The target is the gliding motility lipoprotein GldH from an unclassified Bacteroidota, possibly just one domain of it: MSNFSLAYKLFFLLMFTSTLLFVSSCGKQTMYDHNVEVKEPWKSSDKAVFDIDITDTINQYNVYINVRNTADYDYSNLYLFIKTEFPNNYIVIDTAEIFLADMKGNWLGSGFGEIKDIQVLFRKNGRFARKGLYHISFEQAMRDTKLFGIKSVGIRIERSK

The starting design is a 69-residue minibinder: SPKYFLLILRFTKVNSEGEVEEEEITPILEALDEPTEEGLQEILDFNQPYDINDEDAEVSSSIEVFDLN

In silico complex, binder last:
Amino acid sequence: MSNFSLAYKLFFLLMFTSTLLFVSSCGKQTMYDHNVEVKEPWKSSDKAVFDIDITDTINQYNVYINVRNTADYDYSNLYLFIKTEFPNNYIVIDTAEIFLADMKGNWLGSGFGEIKDIQVLFRKNGRFARKGLYHISFEQAMRDTKLFGIKSVGIRIERSK
Amino acid sequence: SPKYFLLILRFTKVNSEGEVEEEEITPILEALDEPTEEGLQEILDFNQPYDINDEDAEVSSSIEVFDLN
Repeated sequence: MSNFSLAYKLFFLLMFTSTLLFVSSCGKQTMYDHNVEVKEPWKSSDKAVFDIDITDTINQYNVYINVRNTADYDYSNLYLFIKTEFPNNYIVIDTAEIFLADMKGNWLGSGFGEIKDIQVLFRKNGRFARKGLYHISFEQAMRDTKLFGIKSVGIRIERSK
Repeated sequence: SPKYFLLILRFTKVNSEGEVEEEEITPILEALDEPTEEGLQEILDFNQPYDINDEDAEVSSSIEVFDLN
């Protein structure tokens, strides 16, 4: 066996090890991340629907609401009715106020161009006590029954730690 | 059809010396079919603001239910 054969093997081992380190470098574990495009105008009667299969009842999770608005959205905020149907058919309806612009009218969402993307913490350290399918729906709760300038809404669920 | 309830969620974080370190009171207006002890506990768990695995603290919760119907 020549010294070149050993050096060649060590070189490829180092490259393989380096590749594994890149693959194993991850952030917080995401359980769910999904966005629903809403038809414009987004009518008060139109729902954005999310079906989420929960299998972990032990760990705590942060739940975020995603909103994508265009620059022609007329308001600084968005009110949502958030209906949650638990696997045992227990129903909870929440109201959320999502701020899309600051007091000076600057959009809070990020993005180059006309689309602004924001992710707002809805629940911190929440725990799902029951396994199964959760049905969640969003309805826009603005006074305007035909809402323009909302491109999509979504839910992201990730581990708290 | 759901009925409407005002829920007052109280979360208390107590340090290792038995002293109240933090407390959060969260009033929530909820539409519920029928409030059950199990269902109300699910709401408490979902709205937990503190890390329940914090070794230096103990977390407790309670809920008051007001019928608005």

The site combines target strands bearing Phe86, Tyr90, Val92, Ile93 and Arg123 with loops bearing Gln60, Arg127, Arg130 and Lys161. The binder meets it with its third strand, its first helix and nearby loops. Nothing here was measured: every structure and outcome is a computed prediction. Each variant is compared with the parent sequence, the best design so far, and its mutations are kept only if it improves on that parent.

Following Leu32→Phe and Phe46→Glu, the binder is predicted to bind more weakly. In the parent, Leu32 rests on the target's Tyr90 and Val92, and helix residue Phe46 on its Val63, Arg123 and Phe128. The variant has no reliable pose. Putting a charge among hydrophobic groups is a plausible cost, but either mutation could be responsible.

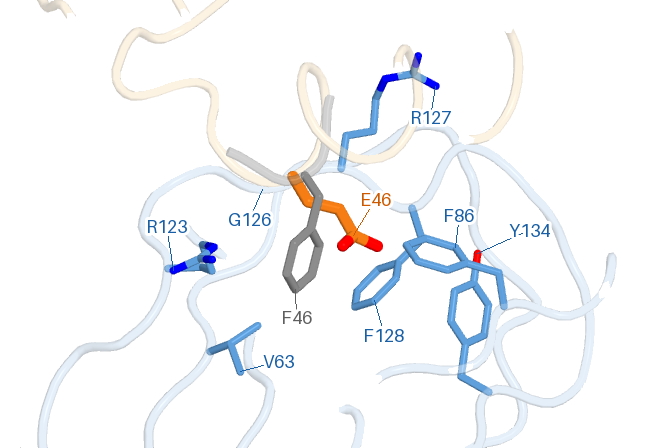
Phe46→Glu overlaid on the parent's pose near target Val63, Arg123 and Phe128, with the old side chain gray, the new one orange and target residues blue. Each close-up shows one of several predicted models, with close polar atoms joined by dashes; some don't hold up in repeat predictions, and the text doesn't count them.

With Ile43→Pro and Ile52→Ser, predicted binding goes down. Ile43 sat against the target's Val92 and loop residue Ile52 against its Gln60, and the binder can no longer be placed with confidence. Proline tends to disrupt helices and serine offers little packing surface, so both are suspects.

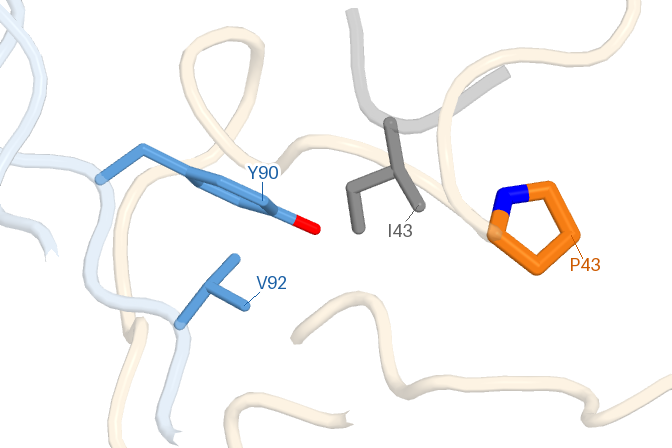
Ile43→Pro overlaid on the parent's pose, with target Tyr90 and Val92.

For Glu38→Met with Ile52→Met, the predicted call is no difference. Helix position 38 loses its salt bridge to the target's Arg130. Met52 keeps the backbone hydrogen bond to target Gln60 and also reaches Arg127, while the binder's Glu34 gains a backbone hydrogen bond to Tyr90. Gains and losses may cancel, and the parent stays.

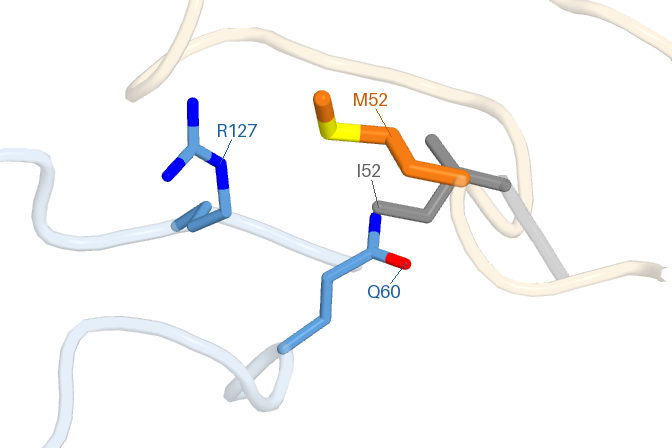
Ile52→Met with target Gln60 and Arg127.

For Ser16→Asn, predicted binding is lower, and the pose becomes uncertain. This loop serine has no lasting contact with the target, so the interface does not explain the result.

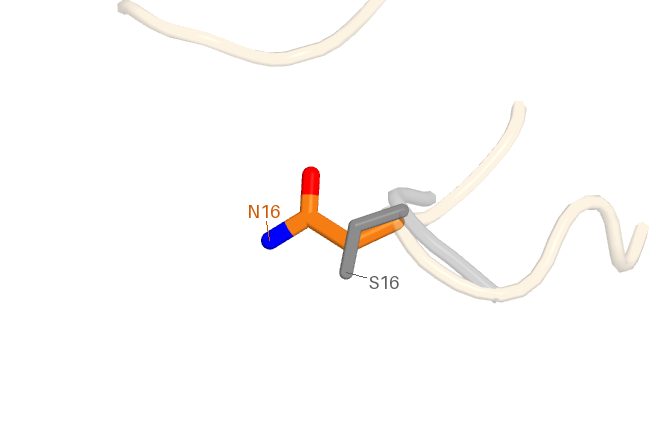
Ser16→Asn overlaid on the parent's pose, with no target residue close enough to draw.

Following Asn47→Ser, the binder is expected to bind more weakly. From the helix, Asn47 lies against the target's Arg123 and hydrogen-bonds to it. The variant finds no dependable pose, perhaps because serine is too short to reach across.

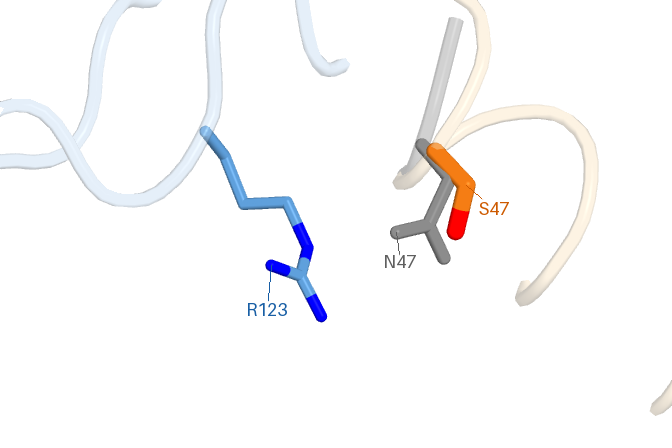
Asn47→Ser overlaid on the parent's pose, with target Arg123.

With Glu42→Arg, modelled binding goes down. Glu42, in the helix, packs against the target's Phe86 and forms a salt bridge with its Arg130. Reversing the charge probably turns attraction into repulsion, and no convincing pose emerges.

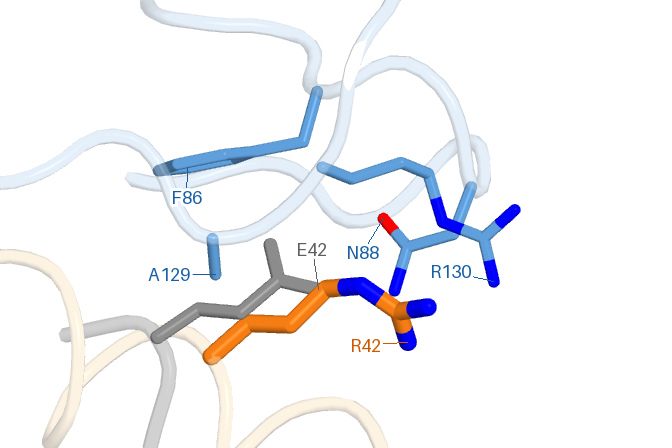
Glu42→Arg with target Phe86, Asn88, Ala129 and Arg130.

For Glu34→Asp with Glu42→Phe, the predicted call is no difference. Loop position 34 goes from grazing the target's Tyr90 to a backbone hydrogen bond with it. Phe42 gives up the salt bridge but spreads over target Phe86, Asn88, Ala129 and Arg130. Packing may substitute for charge pairing here, though Asp34 could also be compensating. Neither is kept.

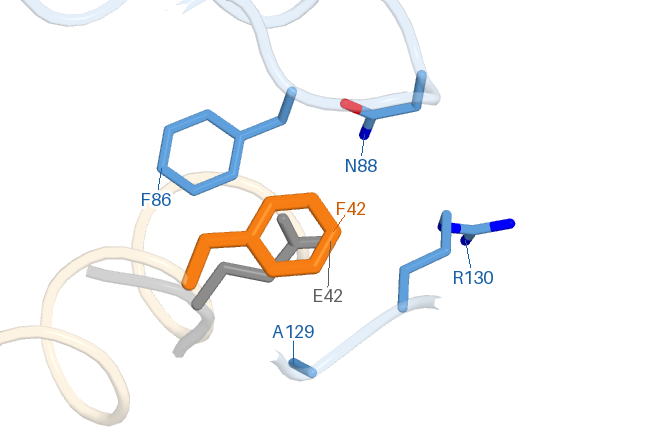
Glu42→Phe with target Phe86, Asn88, Ala129 and Arg130.

For Asp51→Ser, predicted binding is lower. Loop residue Asp51 forms a salt bridge with the target's Lys161, which neutral serine cannot reproduce. The pose is no longer secure, suggesting that this charge helps anchor the loop.

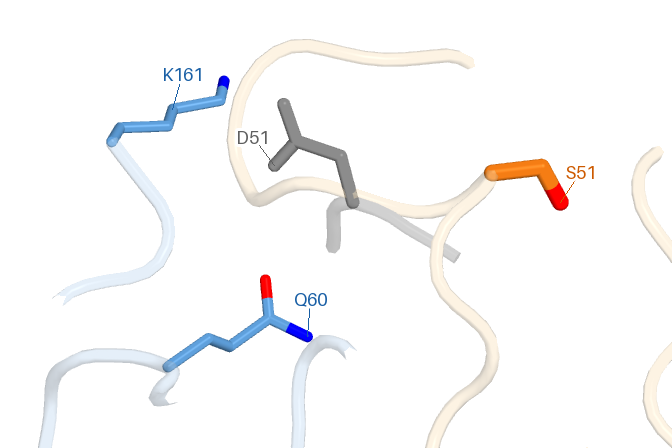
Asp51→Ser overlaid on the parent's pose, with target Gln60 and Lys161.

Following Asp51→Glu, the binder is predicted to bind about as strongly as before. Glutamate preserves the negative charge, which may be why it fares better than serine. Its pose is uncertain, however, so we cannot say that the bridge to target Lys161 survives. Asp51 stays.

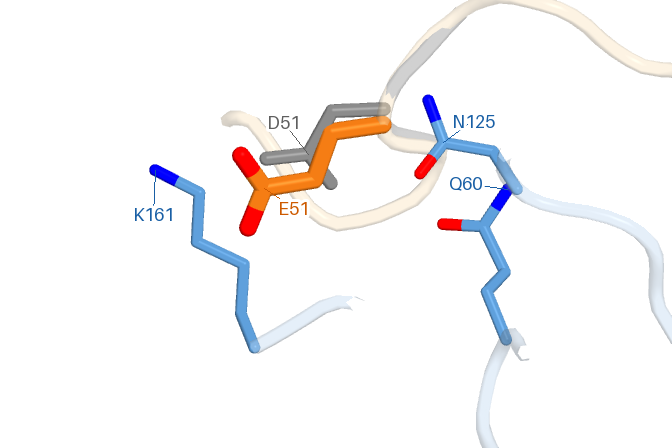
Asp51→Glu with target Gln60, Asn125 and Lys161.

With Asn47→Tyr, predicted binding goes up sharply. The hydrogen bond to the target's Arg123 disappears, but the ring packs against both Arg123 and Val92. The binder's Leu29 also gains contact with target Ile93, and its Ile43 with Phe86. Together with the serine result, this suggests that position 47 benefits from a side chain large enough to reach the target's strands. This variant becomes the parent sequence.

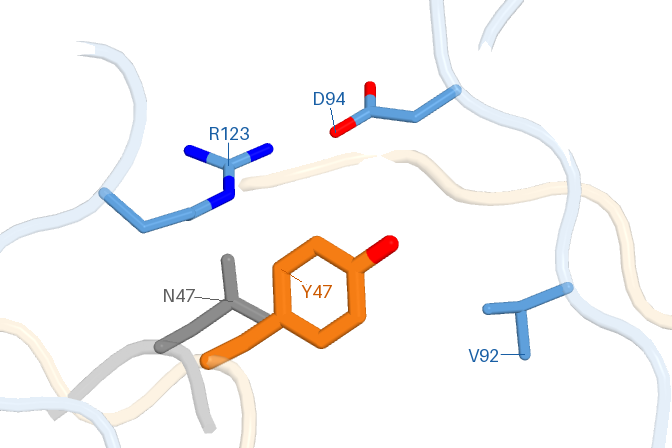
Asn47→Tyr with target Val92, Asp94 and Arg123.

For Leu40→Thr with Asp51→Val, the predicted call is much worse, with no trustworthy pose. Leu40 only brushed the target's Tyr90, whereas Asp51 paired with its Lys161. Losing that charge fits the earlier serine result, but threonine, a poor helix former, may share the blame.

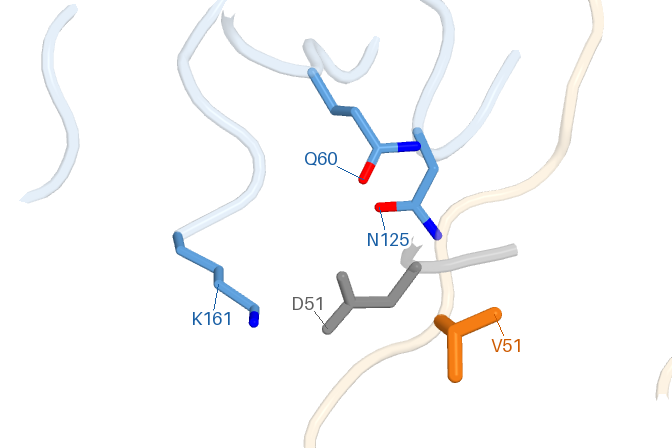
Asp51→Val overlaid on the parent's pose, with target Gln60, Asn125 and Lys161.

For Ala31→Val with Leu32→Trp, predicted binding is steady. In the current parent, strand residue Ala31 pairs backbone to backbone with the target's Ile91. Valine keeps that bond and adds contact with target Ile93, while Trp32 settles against Ile91, which leucine scarcely reached. The extra bulk brings no clear benefit and is not kept.

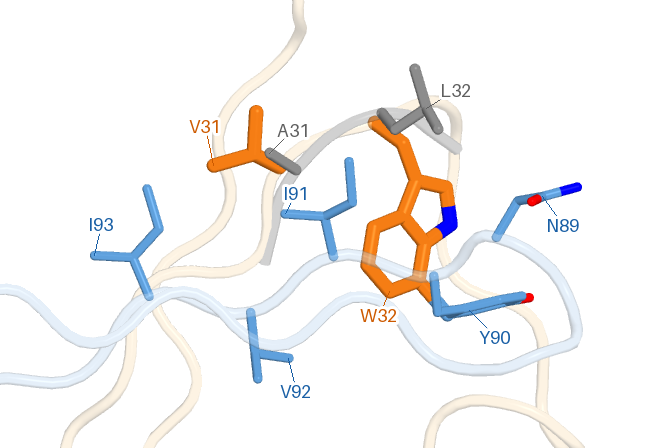
Ala31→Val and Leu32→Trp with target Tyr90, Ile91, Val92 and Ile93.

Following Ala31→Pro and Asp45→Glu, the binder is expected to bind more weakly. Glu45 keeps aspartate's backbone bond and salt bridge to the target's Arg127, and its contact with Ala129. Proline, which has no backbone NH, loses the hydrogen bond to target Ile91, and the binder's Leu29 leaves Ile93. Disturbed strand pairing is the likelier cause, though neither mutation is tried alone.

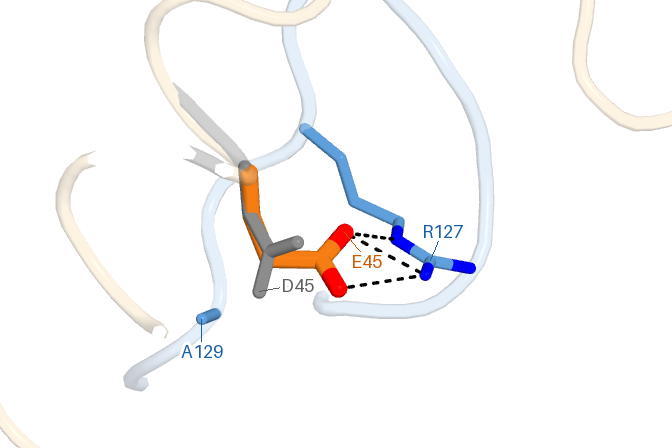
Asp45→Glu with target Arg127 and Ala129.

With Thr36→Ile and Tyr50→Asn, modelled binding goes down steeply, and no firm pose remains. Both are loop positions. Thr36 hydrogen-bonded to the target's Tyr90, and isoleucine lacks its hydroxyl. Tyr50 made a backbone hydrogen bond to target Gln60, which asparagine could in principle keep, although the ring may have helped shape the loop. The two effects cannot be separated.

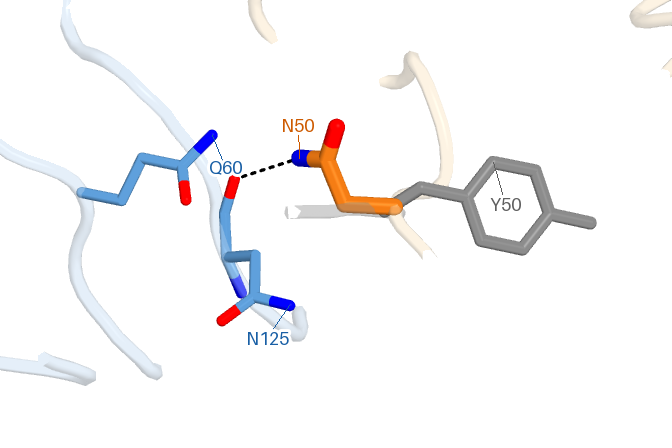
Tyr50→Asn overlaid on the parent's pose, with target Gln60 and Asn125.

For Ser1→Met with Glu55→Pro, the predicted call is much better. Neither position makes steady contact with the target, before or after. Instead, the binder's third strand shifts: Ile28 leaves target Val92 and takes over from Leu29 in pairing with and packing against Ile93, while Leu29 moves onto Tyr90. Proline might stiffen its loop, but the contacts reveal neither why the strand moves nor which mutation matters. Both enter the parent sequence.

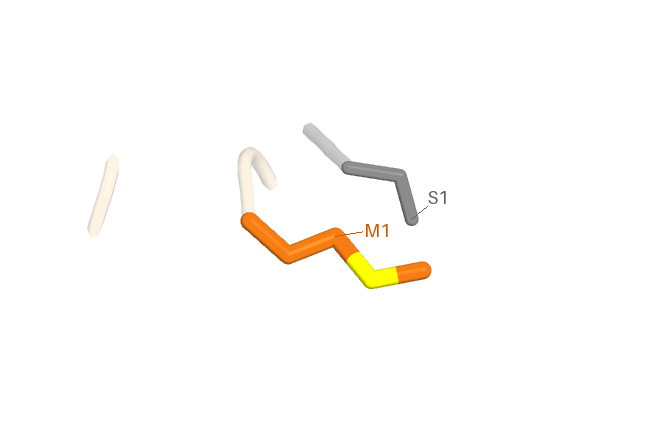
Ser1→Met, with no target residue close enough to draw.

For Glu42→Gln with Phe46→Tyr, predicted binding is steady. Gln42 trades the salt bridge for hydrogen bonds to the target's Asn88 and Arg130. Tyr46 keeps phenylalanine's packing against target Thr84, Phe86 and Phe128 and adds a hydrogen bond to Thr84. These conservative changes seem tolerated, but the parent stays.

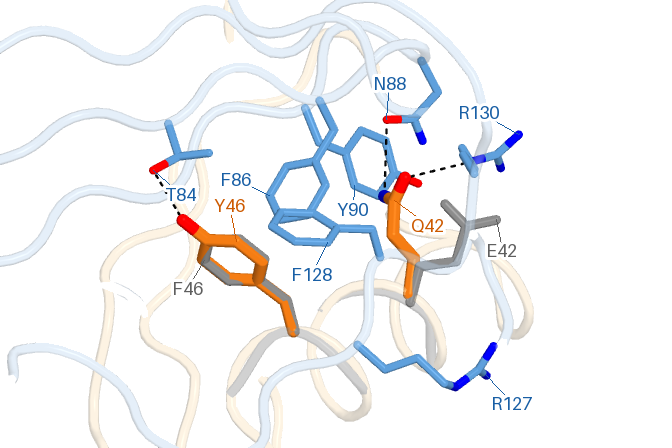
Phe46→Tyr and Glu42→Gln with target Thr84, Phe86, Asn88, Phe128 and Arg130.

The best design overall carries Ser1→Met, Asn47→Tyr and Glu55→Pro. It has a confidently modelled interface and is predicted to bind far better than the start: MPKYFLLILRFTKVNSEGEVEEEEITPILEALDEPTEEGLQEILDFYQPYDINDPDAEVSSSIEVFDLN

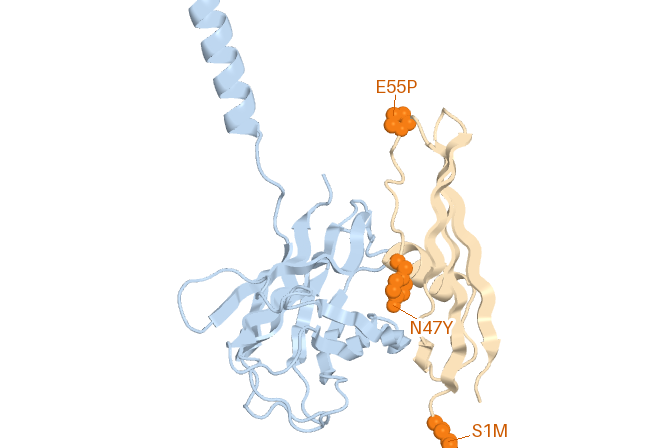
The final complex, with the target pale blue, the binder pale orange and side chains that differ from the start as orange spheres.

The predictions favor a binder with a hydrophobic helix face flanked by acidic residues. The clearest preference is for tyrosine over asparagine or serine at binder position 47, where it finally packs against target Val92, Asp94 and Arg123 and hydrogen-bonds to Asp94. Beside it, Ile43 covers target Val92, and an aromatic ring at 46 suits the patch formed by Thr84, Phe86 and Phe128.

Around this core, the models favor an acid at binder position 51, facing target Lys161, and retain one at 45, facing Arg127. Position 42, opposite target Arg130, accepts glutamate and, in paired mutations, glutamine or phenylalanine. Backbone hydrogen bonds complete the interface: binder Ile28 and Glu30 pair with target Ile93 and Ile91, Thr36 meets Tyr90, and residues 45 to 52 engage Gln60, Asn125, Gly126 and Arg127.

The predictions argue against arginine at 42, serine at 47 and loss of the charge at 51. On the weaker evidence of paired mutations, they also discourage proline at 31 or 43, glutamate at 46, and replacing Thr36 and Tyr50 together. Positions away from the site deserve attention too, since mutations there move predicted binding in both directions.